# Designing a minibinder against Meloidogyne major sperm protein

The target is a major sperm protein, or possibly one domain of it, from the root-knot nematode genus Meloidogyne.

Target sequence: MYLCVNFRTNSKTDCSTERIVGFNYVNEPIKFKSRPIKLSLYPEQLKYTKGGGFRIIEITNLGEQRIAIKVKSTNKKLFYAKPVFAFITSKSTTFIHIYRTNSESDCPEKIVIHAVEVSHLETDPANSFNSLLGEFGEQFNIEIEINDKN

Starting binder, 89 residues: MREIEVRRRGNVEITVYETDDPDVLIIEIRITPTRDPRRRMKPKEIINEVLDIIARRFGISRSEMGGVDIEMERIEPDFVRVRARRRRQ

Backbone model:
Amino acid sequence: MYLCVNFRTNSKTDCSTERIVGFNYVNEPIKFKSRPIKLSLYPEQLKYTKGGGFRIIEITNLGEQRIAIKVKSTNKKLFYAKPVFAFITSKSTTFIHIYRTNSESDCPEKIVIHAVEVSHLETDPANSFNSLLGEFGEQFNIEIEINDKN
Amino acid sequence: MREIEVRRRGNVEITVYETDDPDVLIIEIRITPTRDPRRRMKPKEIINEVLDIIARRFGISRSEMGGVDIEMERIEPDFVRVRARRRRQ
Repeated sequence: MYLCVNFRTNSKTDCSTERIVGFNYVNEPIKFKSRPIKLSLYPEQLKYTKGGGFRIIEITNLGEQRIAIKVKSTNKKLFYAKPVFAFITSKSTTFIHIYRTNSESDCPEKIVIHAVEVSHLETDPANSFNSLLGEFGEQFNIEIEINDKN
Repeated sequence: MREIEVRRRGNVEITVYETDDPDVLIIEIRITPTRDPRRRMKPKEIINEVLDIIARRFGISRSEMGGVDIEMERIEPDFVRVRARRRRQ
């Protein structure tokens, strides 16, 4: 059986990659609504040289609900996050380390913070991203700038 | 609103309500966190179940689902309300 929920293409994080559109049998998208997730992300842009290295993102949950986050990037071979999954309780801050490998690439890339509200019964921050509840999350972008001063 | 069906599968309970408007169906989904991934219904499975319910209750096929507006709203962390509205001409 075939559903449109899992079959979308958003092309191209490596400047030329074509993605295969999945099969769906529903012509209209399902609208997903949820309470807004209020985050403070600092910085809103990460700056690297082509030599790469570690940078830190500070994420503060400004809202009243516990959330889980998943740290993603538009190029998983180039960027690595630690941790990839975390809980952030109301009004709390967490820090994410983002490593960029040494690479000549200067394609536009982003770090994407995917945030979802979670039940107080949830014990593993990764679980919500493998369920329907992950469809109600919000995504927040952190832009990557390559600044080759050396 | 009147409850007309309850389905339970894995970590999910789906309750179907009819409304005073014959073109509007309300479906409520309760999702209990589970550590057992075999018990966890996948997004596709939940969406399929919901679409099958909508199709059956409106007397349409899955291929006719393009005529139905579907909105899913997360009311609470473990509770989703679906509003399905069949469009008229």

The site combines an exposed strand (target K31, F32 and K33), a helical region around target L132 and L133, and neighboring F136. Binder strand 4 pairs with that strand, while strands 3 and 5, helix 1 and several loops cover the adjoining surface.

All structures and outcomes here are computed, and none has been confirmed by experiment. Each candidate makes one swap in the reference, the best design so far.

## M72->F

Binder M72, in strand 4, packs against target I30, F32 and F136 and forms backbone hydrogen bonds with target K31 and K33. With phenylalanine here, the candidate ranks about level, and the reference stays. The ring keeps all those contacts and also reaches target L132, so this hydrophobic patch appears to accept either side chain.

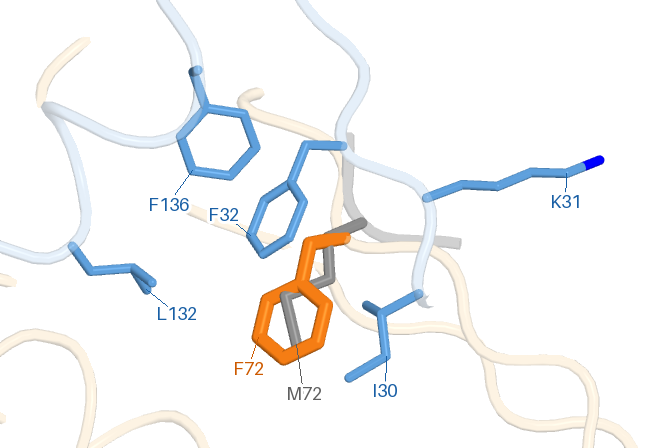
M72->F beside target I30, K31, F32, L132 and F136, with the old side chain in gray, the new one in orange and target residues in blue. These views use one predicted model apiece and draw its polar contacts as dashes; a bond that most other predictions lack is treated as absent in the text.

## V80->A

Binder V80, in strand 5, rests against target F136. When it is cut back to alanine, predicted affinity falls sharply, and the swap is dropped. The complex cannot be modelled with confidence. Valine's branched side chain probably fills space beside the aromatic ring, though it may also support the binder's own fold.

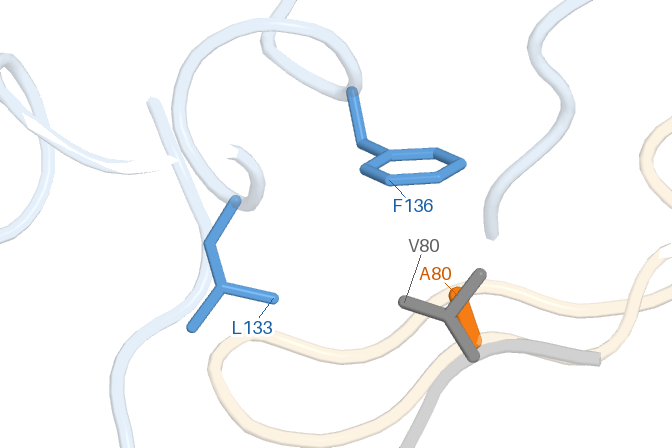
V80->A laid onto the reference pose, with target L133 and F136.

## I70->V

Binder I70, in strand 4, touches target I30 and makes a backbone hydrogen bond with target K31. Valine leaves the modelled interaction about as strong as before and is not kept. Both contacts survive, and binder R40 newly touches target N130. A slightly shorter branched side chain seems sufficient here.

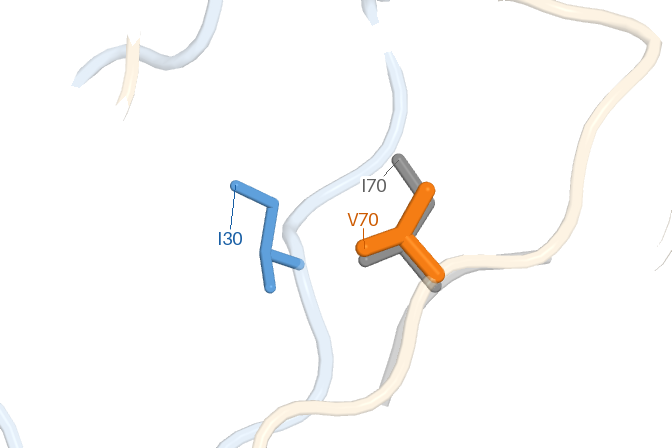
I70->V next to target I30.

## R62->H

Binder R62 lies in a loop and only grazes target Y25. The histidine candidate ranks much like the reference, which stands. H62 finds no lasting partner, and binder R74 loses its packing against target S34. The arginine probably had little to contribute.

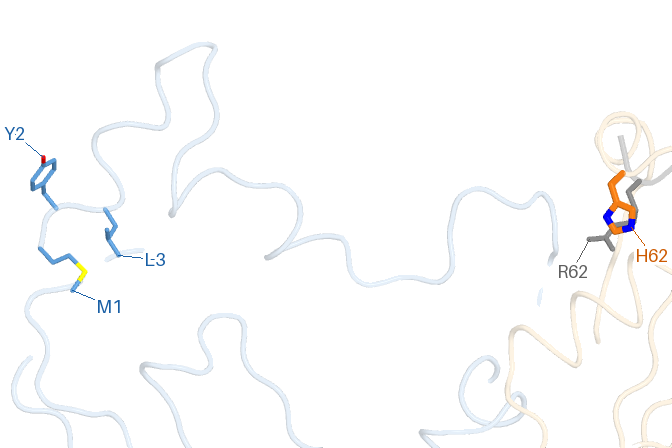
R62->H with target M1, Y2 and L3.

## P43->L

Binder P43, in helix 1, lies against target N130, S131 and L132. Swapping in leucine barely moves predicted affinity, so proline stays. L43 touches target L132 and E135 instead, while binder R62 settles against target Y25 and binder I47 loses target L132. The larger side chain seems to trade contacts without a net benefit.

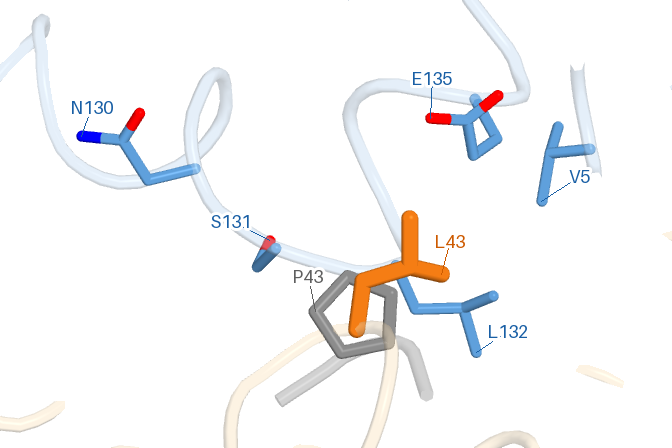
P43->L among target V5, N130, S131, L132 and E135.

## I46->F

Binder I46, also in helix 1, packs against target L132. Phenylalanine ranks about the same and is set aside. The ring still meets L132, while binder P33 loses touch with target E122. Extra hydrophobic bulk is apparently tolerated but unrewarded.

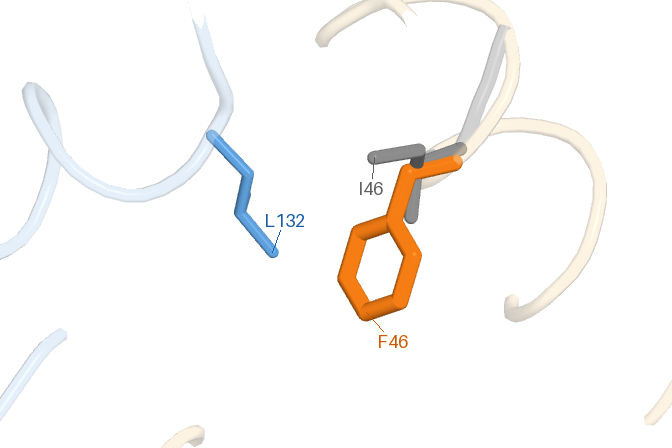
I46->F beside target L132.

## E71->F

Binder E71, in strand 4, lies against target K31 and K33 and forms a salt bridge with the latter. The phenylalanine candidate ranks far worse and is discarded. No reliable bound arrangement emerges. A likely reason is that two lysines favor an acidic neighbor, and a neutral ring cannot replace the charge pairing.

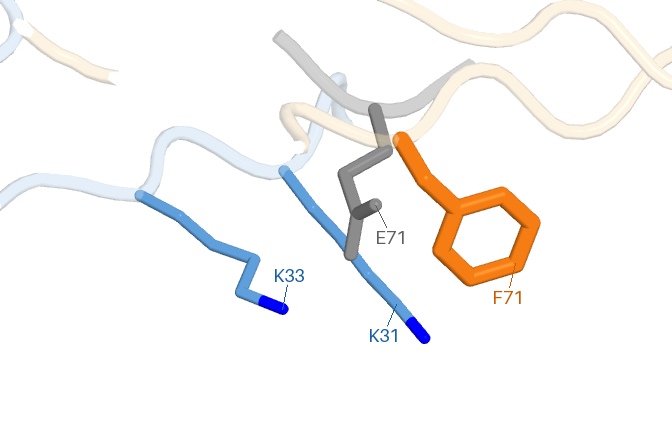
E71->F laid onto the reference pose, with target K31 and K33.

## M41->R

Binder M41 sits in the loop before helix 1, with no consistent target contact. With arginine, the modelled interaction gets stronger, and this candidate becomes the reference. R41 has no steady partner either, but binder I29 now packs against target L132. A charged residue may suit this loop better, although the contacts do not show how the swap helps.

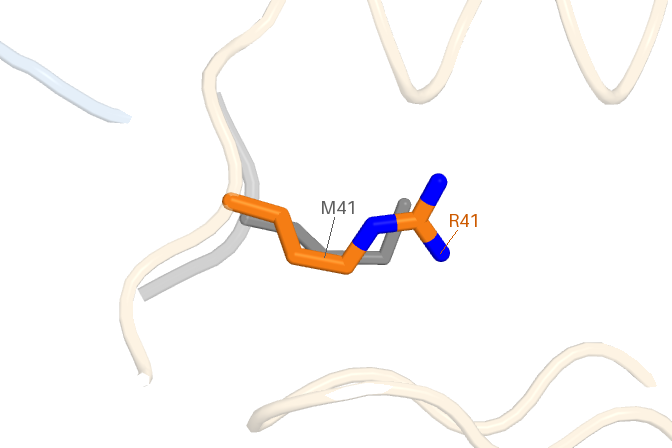
M41->R, with no target residue close enough to draw.

## R40->E

Binder R40, in the same loop, hydrogen-bonds to target N127. Reversing its charge with glutamate makes predicted affinity fall, so arginine stays. E40 only brushes target N127 and N130, and a new hydrogen bond from binder R74 to the backbone of target L133 does not make up the difference. Arginine's reach and hydrogen-bond donors probably suit N127 better.

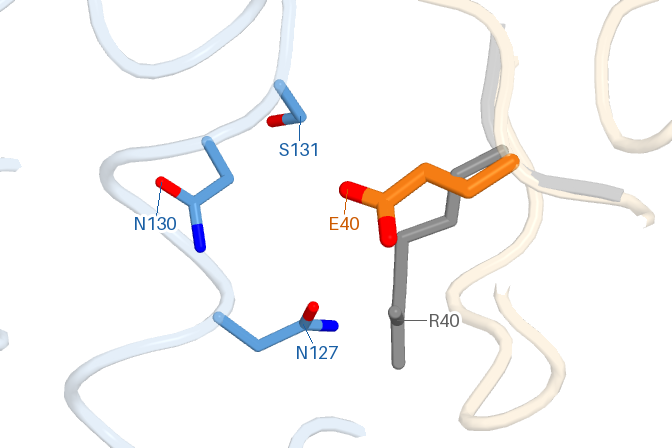
R40->E near target N127, N130 and S131.

## E73->Q

Binder E73, in strand 4, packs against target K33. Neutralizing it to glutamine leaves the ranking essentially unchanged, and the reference holds. Q73 packs against the same lysine. Unlike binder E71, this glutamate was not making a salt bridge, which may be why its charge is dispensable.

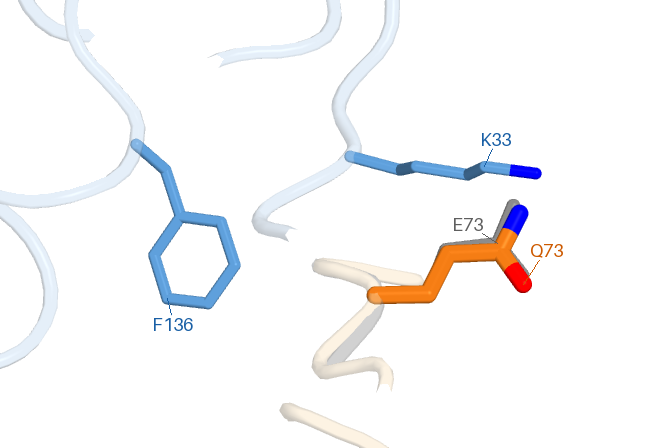
E73->Q with target K33 and F136.

## P43->G

Binder P43 still lies against target N130, S131 and L132. With glycine in its place, predicted affinity rises, and the swap is carried forward. G43 trades that packing for a backbone hydrogen bond with target N130. Binder I47 gains target E135, and binder M65 loses target V26. Since leucine made no such bond, the likely advantage is that having no side chain lets the two backbones approach.

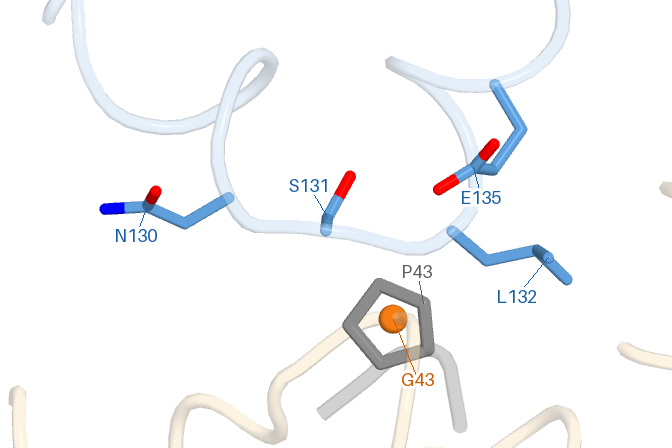
P43->G beside target N130, S131, L132 and E135.

## I29->S

Binder I29, in strand 3, packs against target L132 in the current reference. Serine makes the modelled interaction much weaker and is rejected. S29 scarcely reaches L132, and binder I31 and I46 lose it too. New packing of binder I47 on target F32 and binder L51 on target I30 does not compensate. A small polar residue probably undoes the hydrophobic cluster that holds L132.

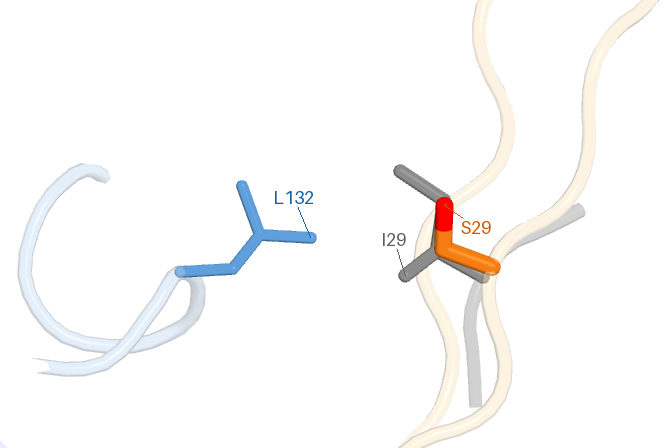
I29->S next to target L132.

## I46->T

Binder I46 packs against target L132 from helix 1. The threonine candidate ranks better and takes over as the reference. T46 still packs against L132, so the contacts do not explain the gain. With phenylalanine having made little difference, a smaller, partly polar side chain may simply fit this spot more comfortably.

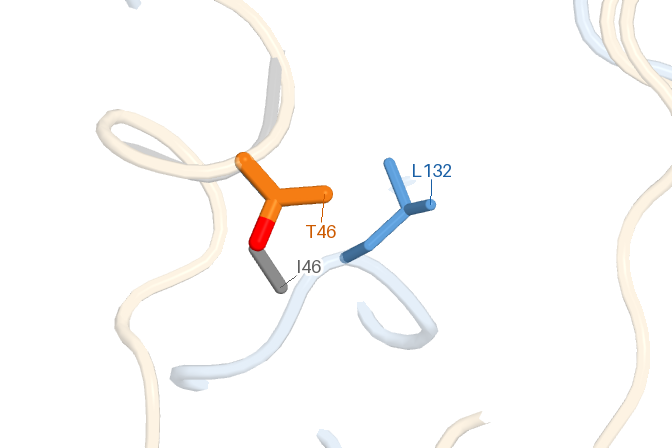
I46->T beside target L132.

## E76->L

Binder E76, in strand 4, formed a salt bridge with target R35 in the starting design but has no steady contact in the reference. Predicted affinity holds level with leucine, which is not adopted. L76 finds no regular partner either, suggesting that this position now lies outside the working interface.

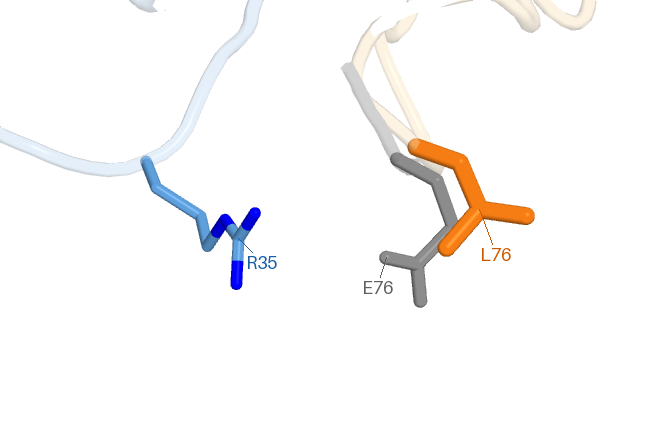
E76->L near target R35.

## L51->M

Binder L51, in helix 1, rests against target Y25 in the reference. Methionine ranks about equally, so leucine remains. M51 keeps the contact, and the tyrosine appears to accept either of these similarly sized hydrophobic side chains.

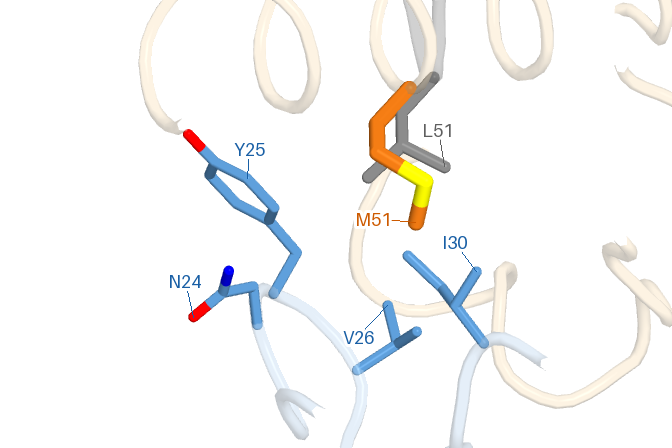
L51->M with target N24, Y25, V26 and I30.

## T34->A

Binder T34, in a loop, makes only glancing contact with target N127. Alanine has little effect on the modelled interaction, and the reference is retained. A34 has no stable target contact, and binder L51 loses target Y25. The threonine seems to add little.

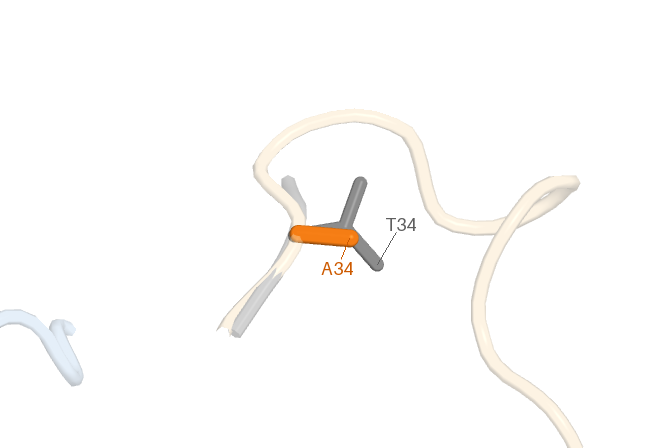
T34->A, with no target residue near enough to draw.

## The final design

The best design carries M41->R, P43->G and I46->T. It ranks far better than the start, and its interface is predicted with confidence.

Final sequence: MREIEVRRRGNVEITVYETDDPDVLIIEIRITPTRDPRRRRKGKETINEVLDIIARRFGISRSEMGGVDIEMERIEPDFVRVRARRRRQ

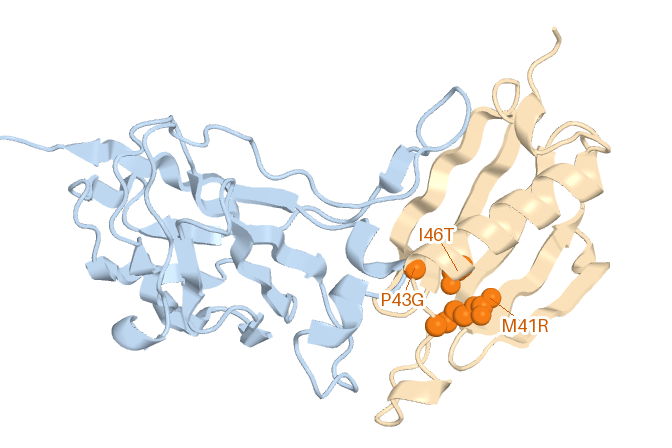
The whole final complex, with the target in pale blue, the binder in pale orange and side chains that differ from the start as orange spheres.

## What this target wants

The predictions favor a strand paired with target K31 and K33 through the backbones of binder positions 70, 72 and 74. Along it, they favor isoleucine or valine at 70, a large hydrophobic residue at 72, and glutamate at 71 to pair with target K33. Charge matters little at binder 73. Binder R74 also reaches target E117, L133 and F136, but was never varied.

They also favor hydrophobic cover for target L132 and F136, supplied by binder I29, I31 and V80. In helix 1, glycine at 43 allows a backbone hydrogen bond to target N130, and threonine is preferred at 46. In the preceding loop, binder R40 hydrogen-bonds to target N127, and arginine is favored at 41 for reasons that remain unclear.

The changes to avoid, by these predictions, are shrinking binder V80, making I29 small and polar, replacing the acid at 71 with an aromatic ring, and turning R40 acidic. Extra bulk at binder 43, 46 or 72 brings no predicted gain, while positions 34, 62 and 76 tolerate the swaps tried.